# Reading a minibinder's interface with a PTS EIIA protein

The target is a PTS EIIA type-4 domain-containing protein from Eubacteriales, possibly a single domain of it: MHMRTVILASHGHLASGMKNTVEMILGEQEALKAFDAYTTPECNVHDTLEAMLRQSDGECVIVTDVLGGSVNKEAVVFAAQPGVRVITGMNLTLVATLLTEEELPLDELVRTGIAEAQASIQQPEFVSKEEDF

The starting binder has 73 residues: SKLKREARRAFRRLQLSAADPIAQGNAEEIKEAYAKIWKKLVKKFGEEGVKVIKEEYERYMRKTIERAEKQRQ

Predicted structure:
């Protein structure tokens, strides 16, 4: 059931690698699409993102690799459309959160995803502790 | 509800922490990984508290088993 799509878009193969890793852990995700920009000479970021959005019937979150890079800049153009949001700084926990929080409203989903991603980036402690979840 | 959100967040974090057995295991190993996840959720939220995400838990376990079985075909 596809009410919301997550599009991963990156310079090179980060997006498809992230999709692979996410699906190894969560299982196949029909809502998750990957675009590896600049891996062919015919690559057109705008046209590819536009086509991917047209194939989506519902809300969409585009996750890009780097703030201000060409992929991010093209994605932001589409954020003017209702139901489209852009997050940059592709991160495994971010993507998993976007996929699993199926009941959150779109703006709350984006905030929650960013917060979870930021919390996931840490230096682990060398002394064993009970898991905190 | 607040309880459901907290249980869902904990479940997601436990899924990610169990990446090795879930990503690499056969159906029995994946079921065992999910049983350990459920035990931790019960410890944190109690038997009644975990009911709010039971359908979701079963769905994700099934999805990961289906992925593992597809790789054998």
């Amino acid at each position: 059931m596809h009410m919301r799509t997550v599009i991963l878009a990156s310079h090179g193969h980060l997006a498809s690698g992230m999709k692979n890793t996410v699906e190894m852990i969560l299982g196949e995700q029909e809502a998750l699409k990957a675009f590896d920009a600049y891996t062919t000479p015919e690559c057109n970021v705008h046209d590819t993102l536009e086509a991917m959005l047209r194939q989506s019937d519902g809300e969409c979150v585009i996750v890009t690799d780097v703030l201000g890079g060409s992929v991010n800049k093209e994605a932001v153009v589409f954020a003017a459309q209702p139901g489209v949001r852009v997050i940059t700084g592709m991160n495994l926990t971010l993507v998993a959160t976007l996929l699993t929080e199926e009941e959150l409203p779109l703006d709350e989903l984006v905030r929650t995803g960013i917060a979870e991603a930021q919390a996931s980036i840490q230096q682990p402690e060398f002394v064993s502790k009970e898991e905190d979840f | 509800s607040k309880l459901k959100r907290e249980a869902r967040r904990a479940f997601r974090r436990l899924q990610l922490s169990a990446a090795d057995p879930i990503a690499q295991g056969n159906a029995e190993e994946i079921k065992e990984a999910y049983a350990k996840i459920w035990k931790k959720l019960v410890k944190k939220f109690g038997e009644e508290g975990v009911k709010v995400i039971k359908e979701e838990y079963e769905r994700y376990m099934r999805k990961t088993i289906e992925r593992a079985e597809k790789q054998r075909q």

The site combines a hydrophobic stretch, target Met24 to Leu26, with a neighboring helix bearing Ala96 and Thr100. Target Glu101 to Glu103 form an acidic loop, Glu108 and Glu116 add more negative charge, and Phe133 ends the chain. The binder meets this surface with three helices.

All structures and binding outcomes here are computed predictions, not measurements. Each mutant is made from the current lead, initially the starting binder, and its edits carry forward only if it ranks better.

## The acidic loop and the helix around target Met24

What happens with methionine in place of Arg8, glutamine in place of Ala19 and glutamate in place of Lys70? Binder Arg8 forms salt bridges with target Glu101 and Glu103, Ala19 touches target Ile25, and Lys70 pairs with target Glu28.

Result: The mutant ranks worse and cannot be placed reliably on the target. Removing positive charge opposite acidic residues is a plausible cause.

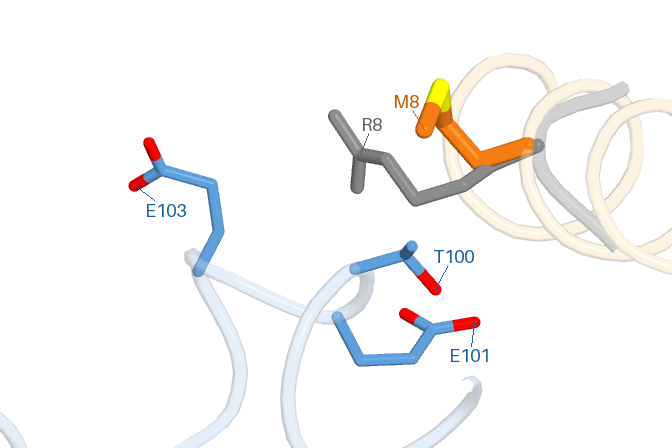
Methionine (orange) in place of binder Arg8 (gray), with target Thr100, Glu101 and Glu103 (blue). Here and below, any dashes link polar atoms that lie close in one sampled model; the discussion ignores those that don't recur across predictions.

How does helix 3 fare with leucine in place of Lys63 and tyrosine in place of Arg67? The lysine grazes target Leu26 through Gln29, and the arginine rests on target Met24.

Result: This mutant is predicted to bind more tightly and becomes the current lead. Binder Tyr67 hydrogen-bonds to target Asn20 and lies against Glu23, Met24, Gly27 and Glu28, while the leucine stays peripheral. The ring's broad footprint probably helps, though the edits are not tested separately.

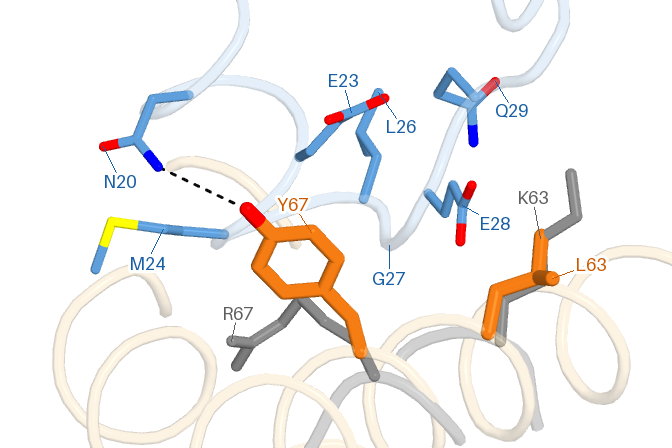
Tyrosine and leucine in place of binder Arg67 and Lys63, with target Asn20, Met24 and Glu28.

What follows from isoleucine in place of Leu16, serine in place of Ile22 and valine in place of Tyr67? Binder Leu16 contacts target Ile25, Leu92, Thr93 and Ala96. Binder Ile22 also meets target Ile25, and the tyrosine covers the patch around target Met24.

Result: The mutant ranks far worse, and no dependable binding arrangement emerges. Shrinking or reshaping several packing side chains at once may remove too much complementary surface.

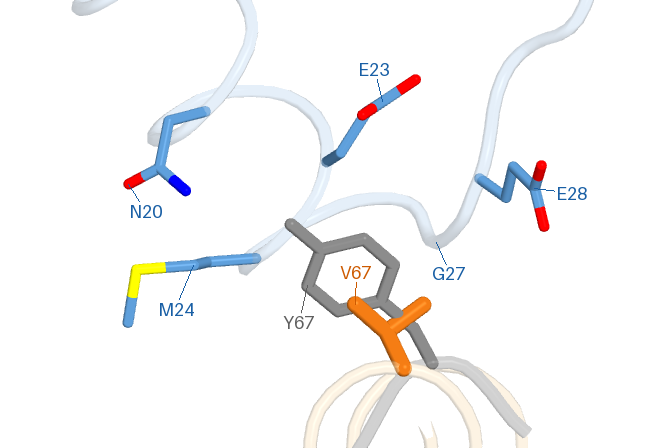
Valine in place of binder Tyr67, with target Asn20, Glu23 and Met24.

## The arginines of binder helix 1

What is the effect of lysine in place of Arg9, serine in place of Arg12 and tyrosine in place of Glu56? Both arginines pair with target Glu116. Binder Arg12 also bridges to target Glu101, touches Ala96 and hydrogen-bonds to Thr97, while binder Glu56 skims target Thr100.

Result: The edits are predicted to destabilize the complex. The serine and tyrosine both hydrogen-bond to target Thr100, but the lysine hardly reaches the glutamates. The lost salt bridges likely outweigh the gains.

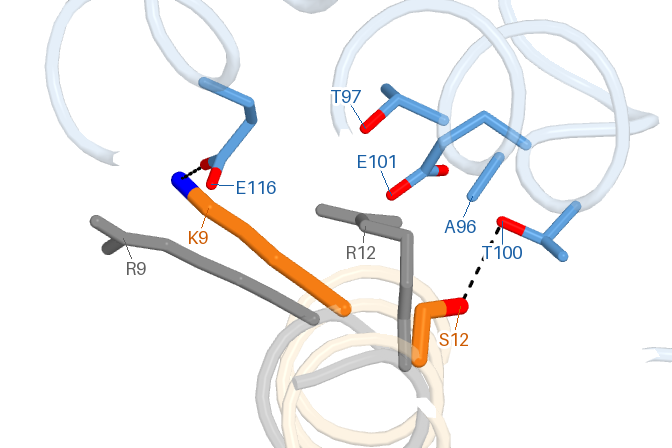
Serine and lysine in place of binder Arg12 and Arg9, with target Thr97, Thr100, Glu101 and Glu116.

How does the binder respond to alanine in place of Arg5 and threonine in place of Ser17? The arginine lies on target Leu104 and pairs with Glu108; the serine has no lasting partner.

Result: Predicted binding is weaker. The threonine reaches target Phe133, but the alanine only brushes target Glu101. A methyl group probably cannot replace arginine's reach and charge.

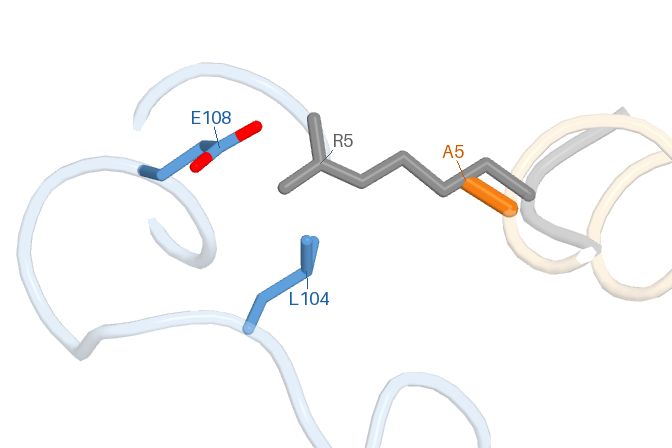
Alanine in place of binder Arg5, with target Leu104 and Glu108.

## Around target Met24 to Glu28

What comes of tyrosine in place of both Leu63 and Lys70? The leucine lightly touches target Leu26 through Gln29, and the lysine pairs with target Glu28.

Result: The mutant ranks worse. Neither ring settles against the target, and the salt bridge to Glu28 disappears, as does the one between binder Arg5 and target Glu108. Charge pairing seems to be lost with no packing in return.

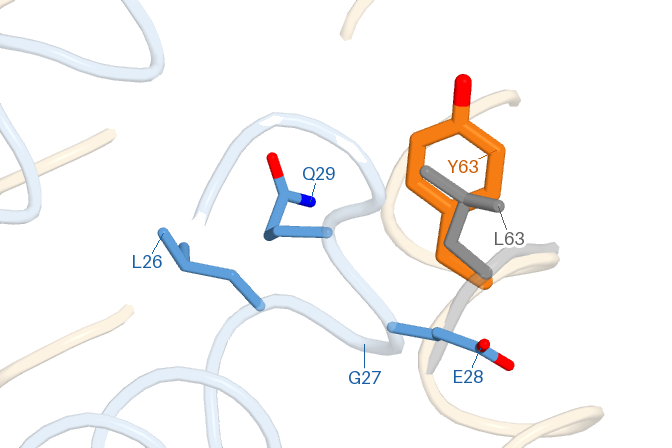
Tyrosine in place of binder Leu63, with target Leu26 through Gln29.

What about methionine in place of Ile22 and histidine in place of Tyr60? The old side chains sit against target Ile25 and Leu26, respectively.

Result: This mutant is predicted to bind more weakly. Methionine still meets target Ile25, but histidine makes only glancing contacts, and binder Thr64 leaves target Leu26. The smaller, more polar ring may cover that leucine poorly.

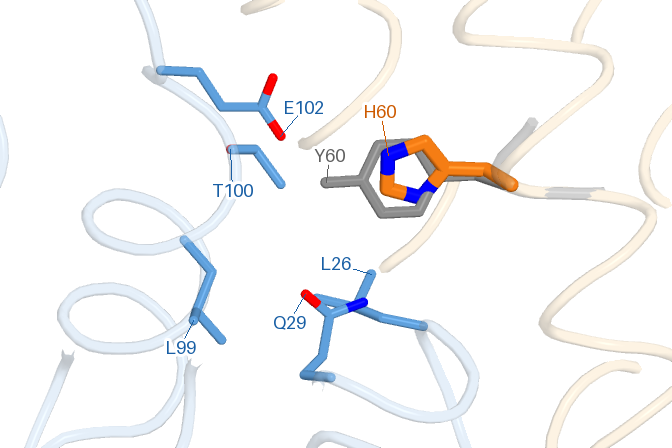
Histidine in place of binder Tyr60, with target Leu26, Gln29 and Thr100.

How does helix 1 fare with tyrosine in place of Arg13 and leucine in place of Ala23? The arginine pairs with target Glu116, and the alanine touches target Met24.

Result: The mutant ranks worse. The tyrosine finds target Phe133 and the leucine spans target Met24 and Ile25, but the salt bridge goes and binder Thr64 loses target Leu26. These mixed changes offer no clear explanation.

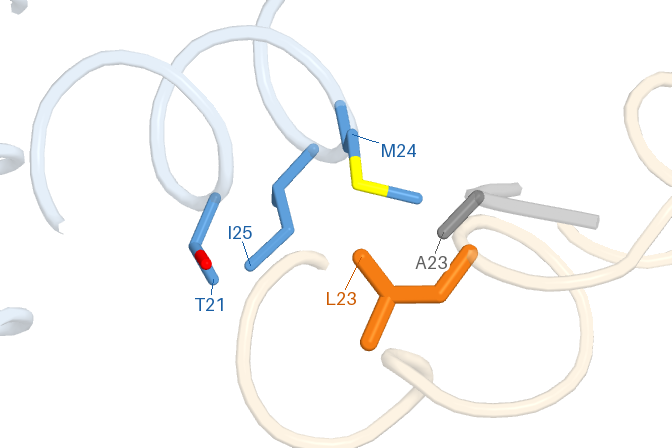
Leucine in place of binder Ala23, with target Thr21, Met24 and Ile25.

What happens with valine in place of Leu16, glutamate in place of Ser17 and tyrosine in place of Lys70? The leucine nestles among target Ile25, Leu92, Thr93 and Ala96, the serine has no regular partner, and the lysine bridges to target Glu28.

Result: The combination is predicted to destabilize the complex. Valine keeps only target Leu92, and neither other newcomer holds a contact. Valine is probably too short here, though the missing salt bridge may also matter.

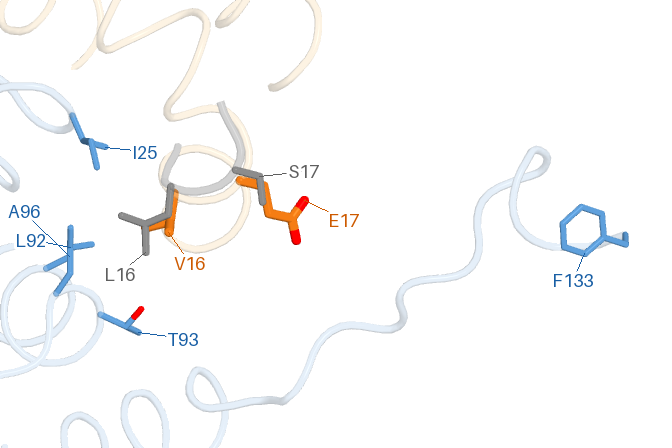
Valine and glutamate in place of binder Leu16 and Ser17, with target Ile25, Leu92, Ala96 and Phe133.

What follows from glutamine in place of Arg13, methionine in place of Gln15 and serine in place of Ala23? Binder Arg13 pairs with target Glu116, Gln15 grazes target Ile25 and Leu26, and Ala23 rests on target Met24.

Result: The mutant ranks better, and all three edits enter the current lead. Binder Gln13 hydrogen-bonds to target Glu116, Ser23 retains target Met24, and Met15 settles against target Leu26. Binder Arg12 also gains packing against target Thr100. Methionine's flexible, nonpolar chain plausibly suits the leucine, but its share of the gain is unknown.

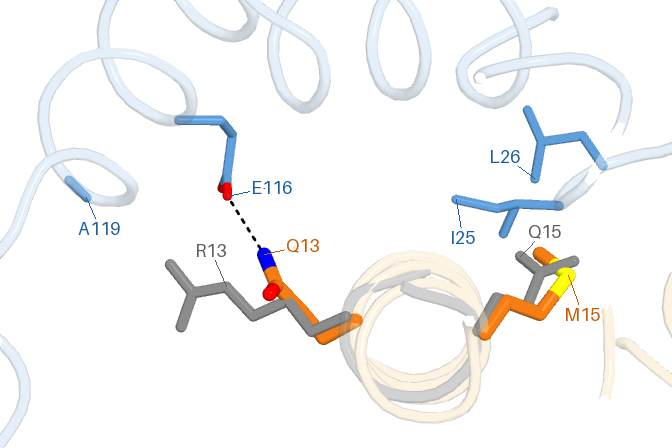
Methionine and glutamine in place of binder Gln15 and Arg13, with target Ile25, Leu26 and Glu116.

What is the effect of isoleucine in place of Lys43, arginine in place of Tyr67 and glycine in place of Lys70? Binder Lys43 has no persistent contact, Tyr67 covers the patch around target Asn20 and Met24, and Lys70 pairs with target Glu28.

Result: Weaker binding is predicted. The arginine holds only target Met24, while isoleucine and glycine engage nothing consistently. This fits a useful role for the tyrosine, although a salt bridge is lost too.

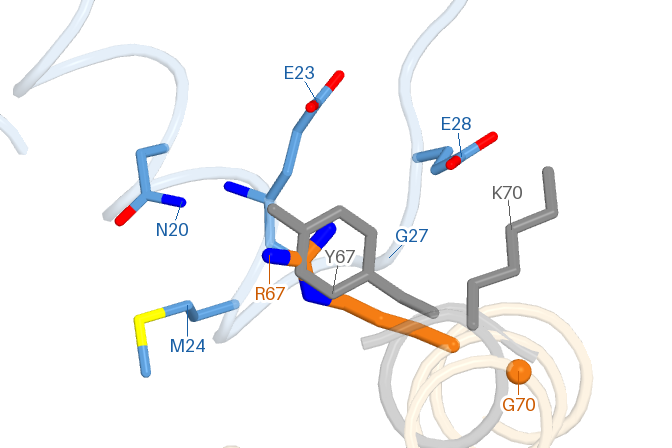
Arginine and glycine in place of binder Tyr67 and Lys70, with target Asn20, Met24 and Glu28.

## Binder helix 2 and the target's tail

What comes of lysine in place of Ser17 and valine in place of Ala33? Neither old residue, on helices 1 and 2 respectively, stays in touch with the target.

Result: The pair is predicted to stabilize the complex and joins the current lead. The valine contacts target Phe133, as do binder Leu14 and Pro21, while the lysine only brushes it. A fuller hydrophobic cradle for the ring is a likely reason.

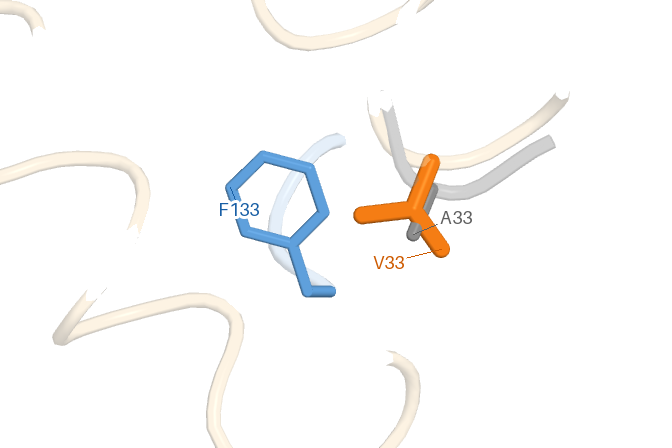
Valine in place of binder Ala33, with target Phe133.

How does the binder respond to tryptophan in place of Lys36 and arginine in place of Leu63? The lysine skims target Phe133, and the leucine now lies against target Gly27.

Result: The mutant ranks worse. Arginine keeps the glycine contact and tryptophan meets target Phe133, but binder Leu14, Ile37 and Lys40 all lose that ring. The bulky indole may displace it from its cradle.

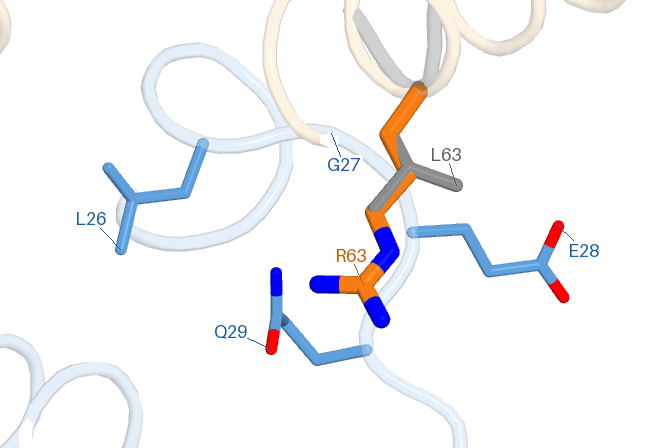
Arginine in place of binder Leu63, with target Leu26 through Gln29.

## Around target Ile25, Leu26 and Thr100

What about phenylalanine in place of Ile22 and asparagine in place of Lys70? The old residues engage target Ile25 and Glu28, respectively.

Result: This mutant is predicted to bind more weakly. Phenylalanine preserves the contact, but asparagine finds no stable partner. Binder Thr64 trades packing against target Leu26 for a hydrogen bond to the Ile25 backbone. The missing salt bridge may again contribute.

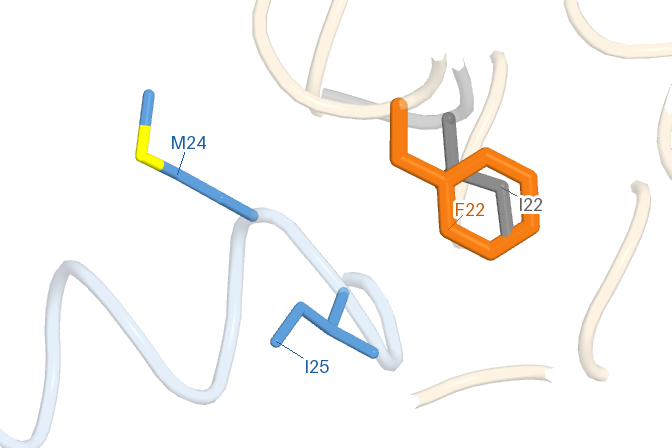
Phenylalanine in place of binder Ile22, with target Met24 and Ile25.

What happens with arginine in place of Lys4 and histidine in place of Arg12? The lysine pairs with target Glu103. Binder Arg12 touches target Ala96, hydrogen-bonds to Thr97 and Thr100, and bridges to Glu101.

Result: The edits are predicted to destabilize the complex. Binder Arg4 keeps the salt bridge, but His12 retains only target Thr100, and binder Arg8 loses target Glu101. Like serine earlier, histidine probably lacks the length and charge for this position.

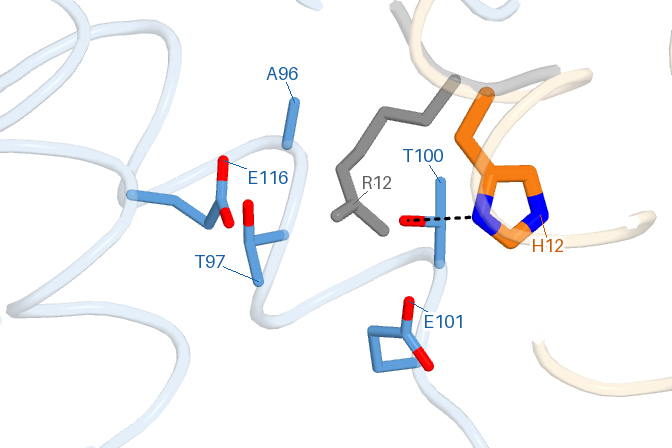
Histidine in place of binder Arg12, with target Ala96, Thr97, Thr100 and Glu101.

What follows from arginine in place of Lys40 and glutamine in place of Glu56? The lysine lies along target Phe133, and the glutamate just reaches target Thr100.

Result: The mutant ranks about the same, so the current lead stands. Arginine maintains the ring contact, and glutamine hydrogen-bonds to target Glu102 and the Thr100 backbone. Binder Leu63 loses target Gly27, perhaps offsetting those bonds.

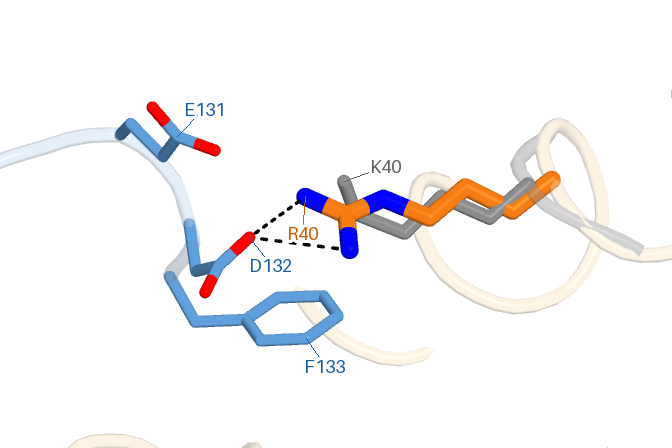
Arginine in place of binder Lys40, with target Glu131, Asp132 and Phe133.

How does the binder fare with methionine in place of Ile37 and glutamine in place of Tyr60? The isoleucine touches target Phe133, and the tyrosine spans target Leu26 and Thr100.

Result: The mutant ranks far worse. Methionine keeps its partner, but glutamine offers only a hydrogen bond to the backbone of target Leu26. Binder Arg12, Leu63 and Thr64 also lose packing. Together with the earlier histidine at position 60, this suggests that the tyrosine supports the surrounding interface.

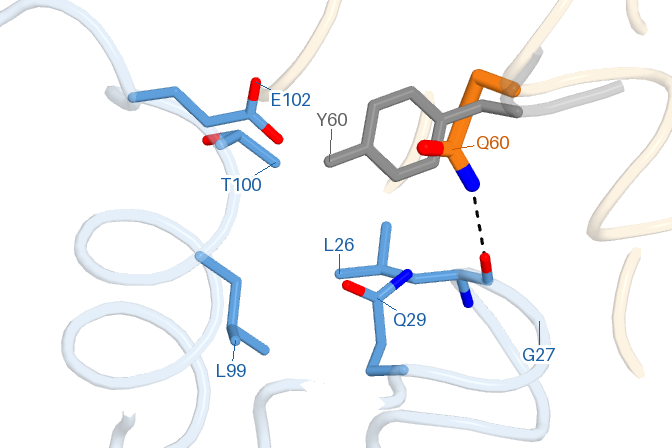
Glutamine in place of binder Tyr60, with target Leu26, Gly27 and Thr100.

## The whole interface

The best design overall is the lead that gains Lys17 and Val33: SKLKREARRAFRQLMLKAADPISQGNAEEIKEVYAKIWKKLVKKFGEEGVKVIKEEYERYMRLTIEYAEKQRQ

It also carries Gln13, Met15, Ser23, Leu63 and Tyr67. It ranks far better than the starting binder, with moderate confidence in its predicted interface.

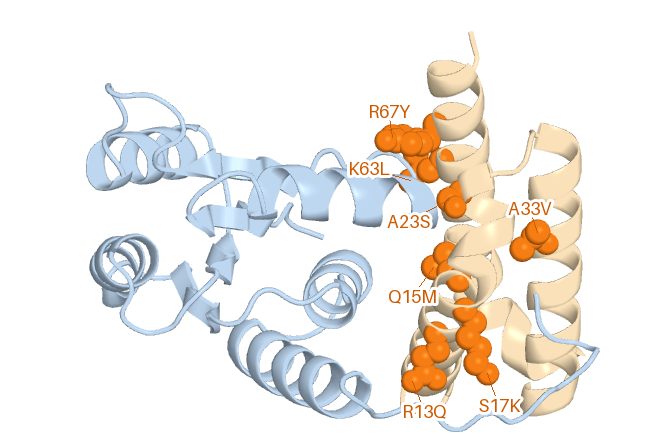
The final complex, with the target pale blue, the binder pale orange and side chains that differ from the start as orange spheres.

Because every mutant combines edits, preferences at single positions remain inferences. The predictions favor long, positive binder side chains facing the target's glutamates: Arg5, Arg8, Arg9, Arg12 and Lys70. Binder position 13 can do without its charge.

They also favor tyrosine at binder position 60, across target Leu26 and Thr100, and at 67, beside target Asn20 and Met24. Nonpolar packing completes the interface, with binder Met15 on target Leu26, binder Leu16 on target Leu92 and Ala96, and binder Ile22 on target Ile25. Binder Leu14, Pro21, Val33 and Ile37 surround target Phe133 with modestly sized hydrophobic groups.

The predictions argue against shortening binder Arg12 or Leu16, exchanging either tyrosine for a smaller or nonaromatic residue, and adding bulky rings at the expense of existing salt bridges or packing.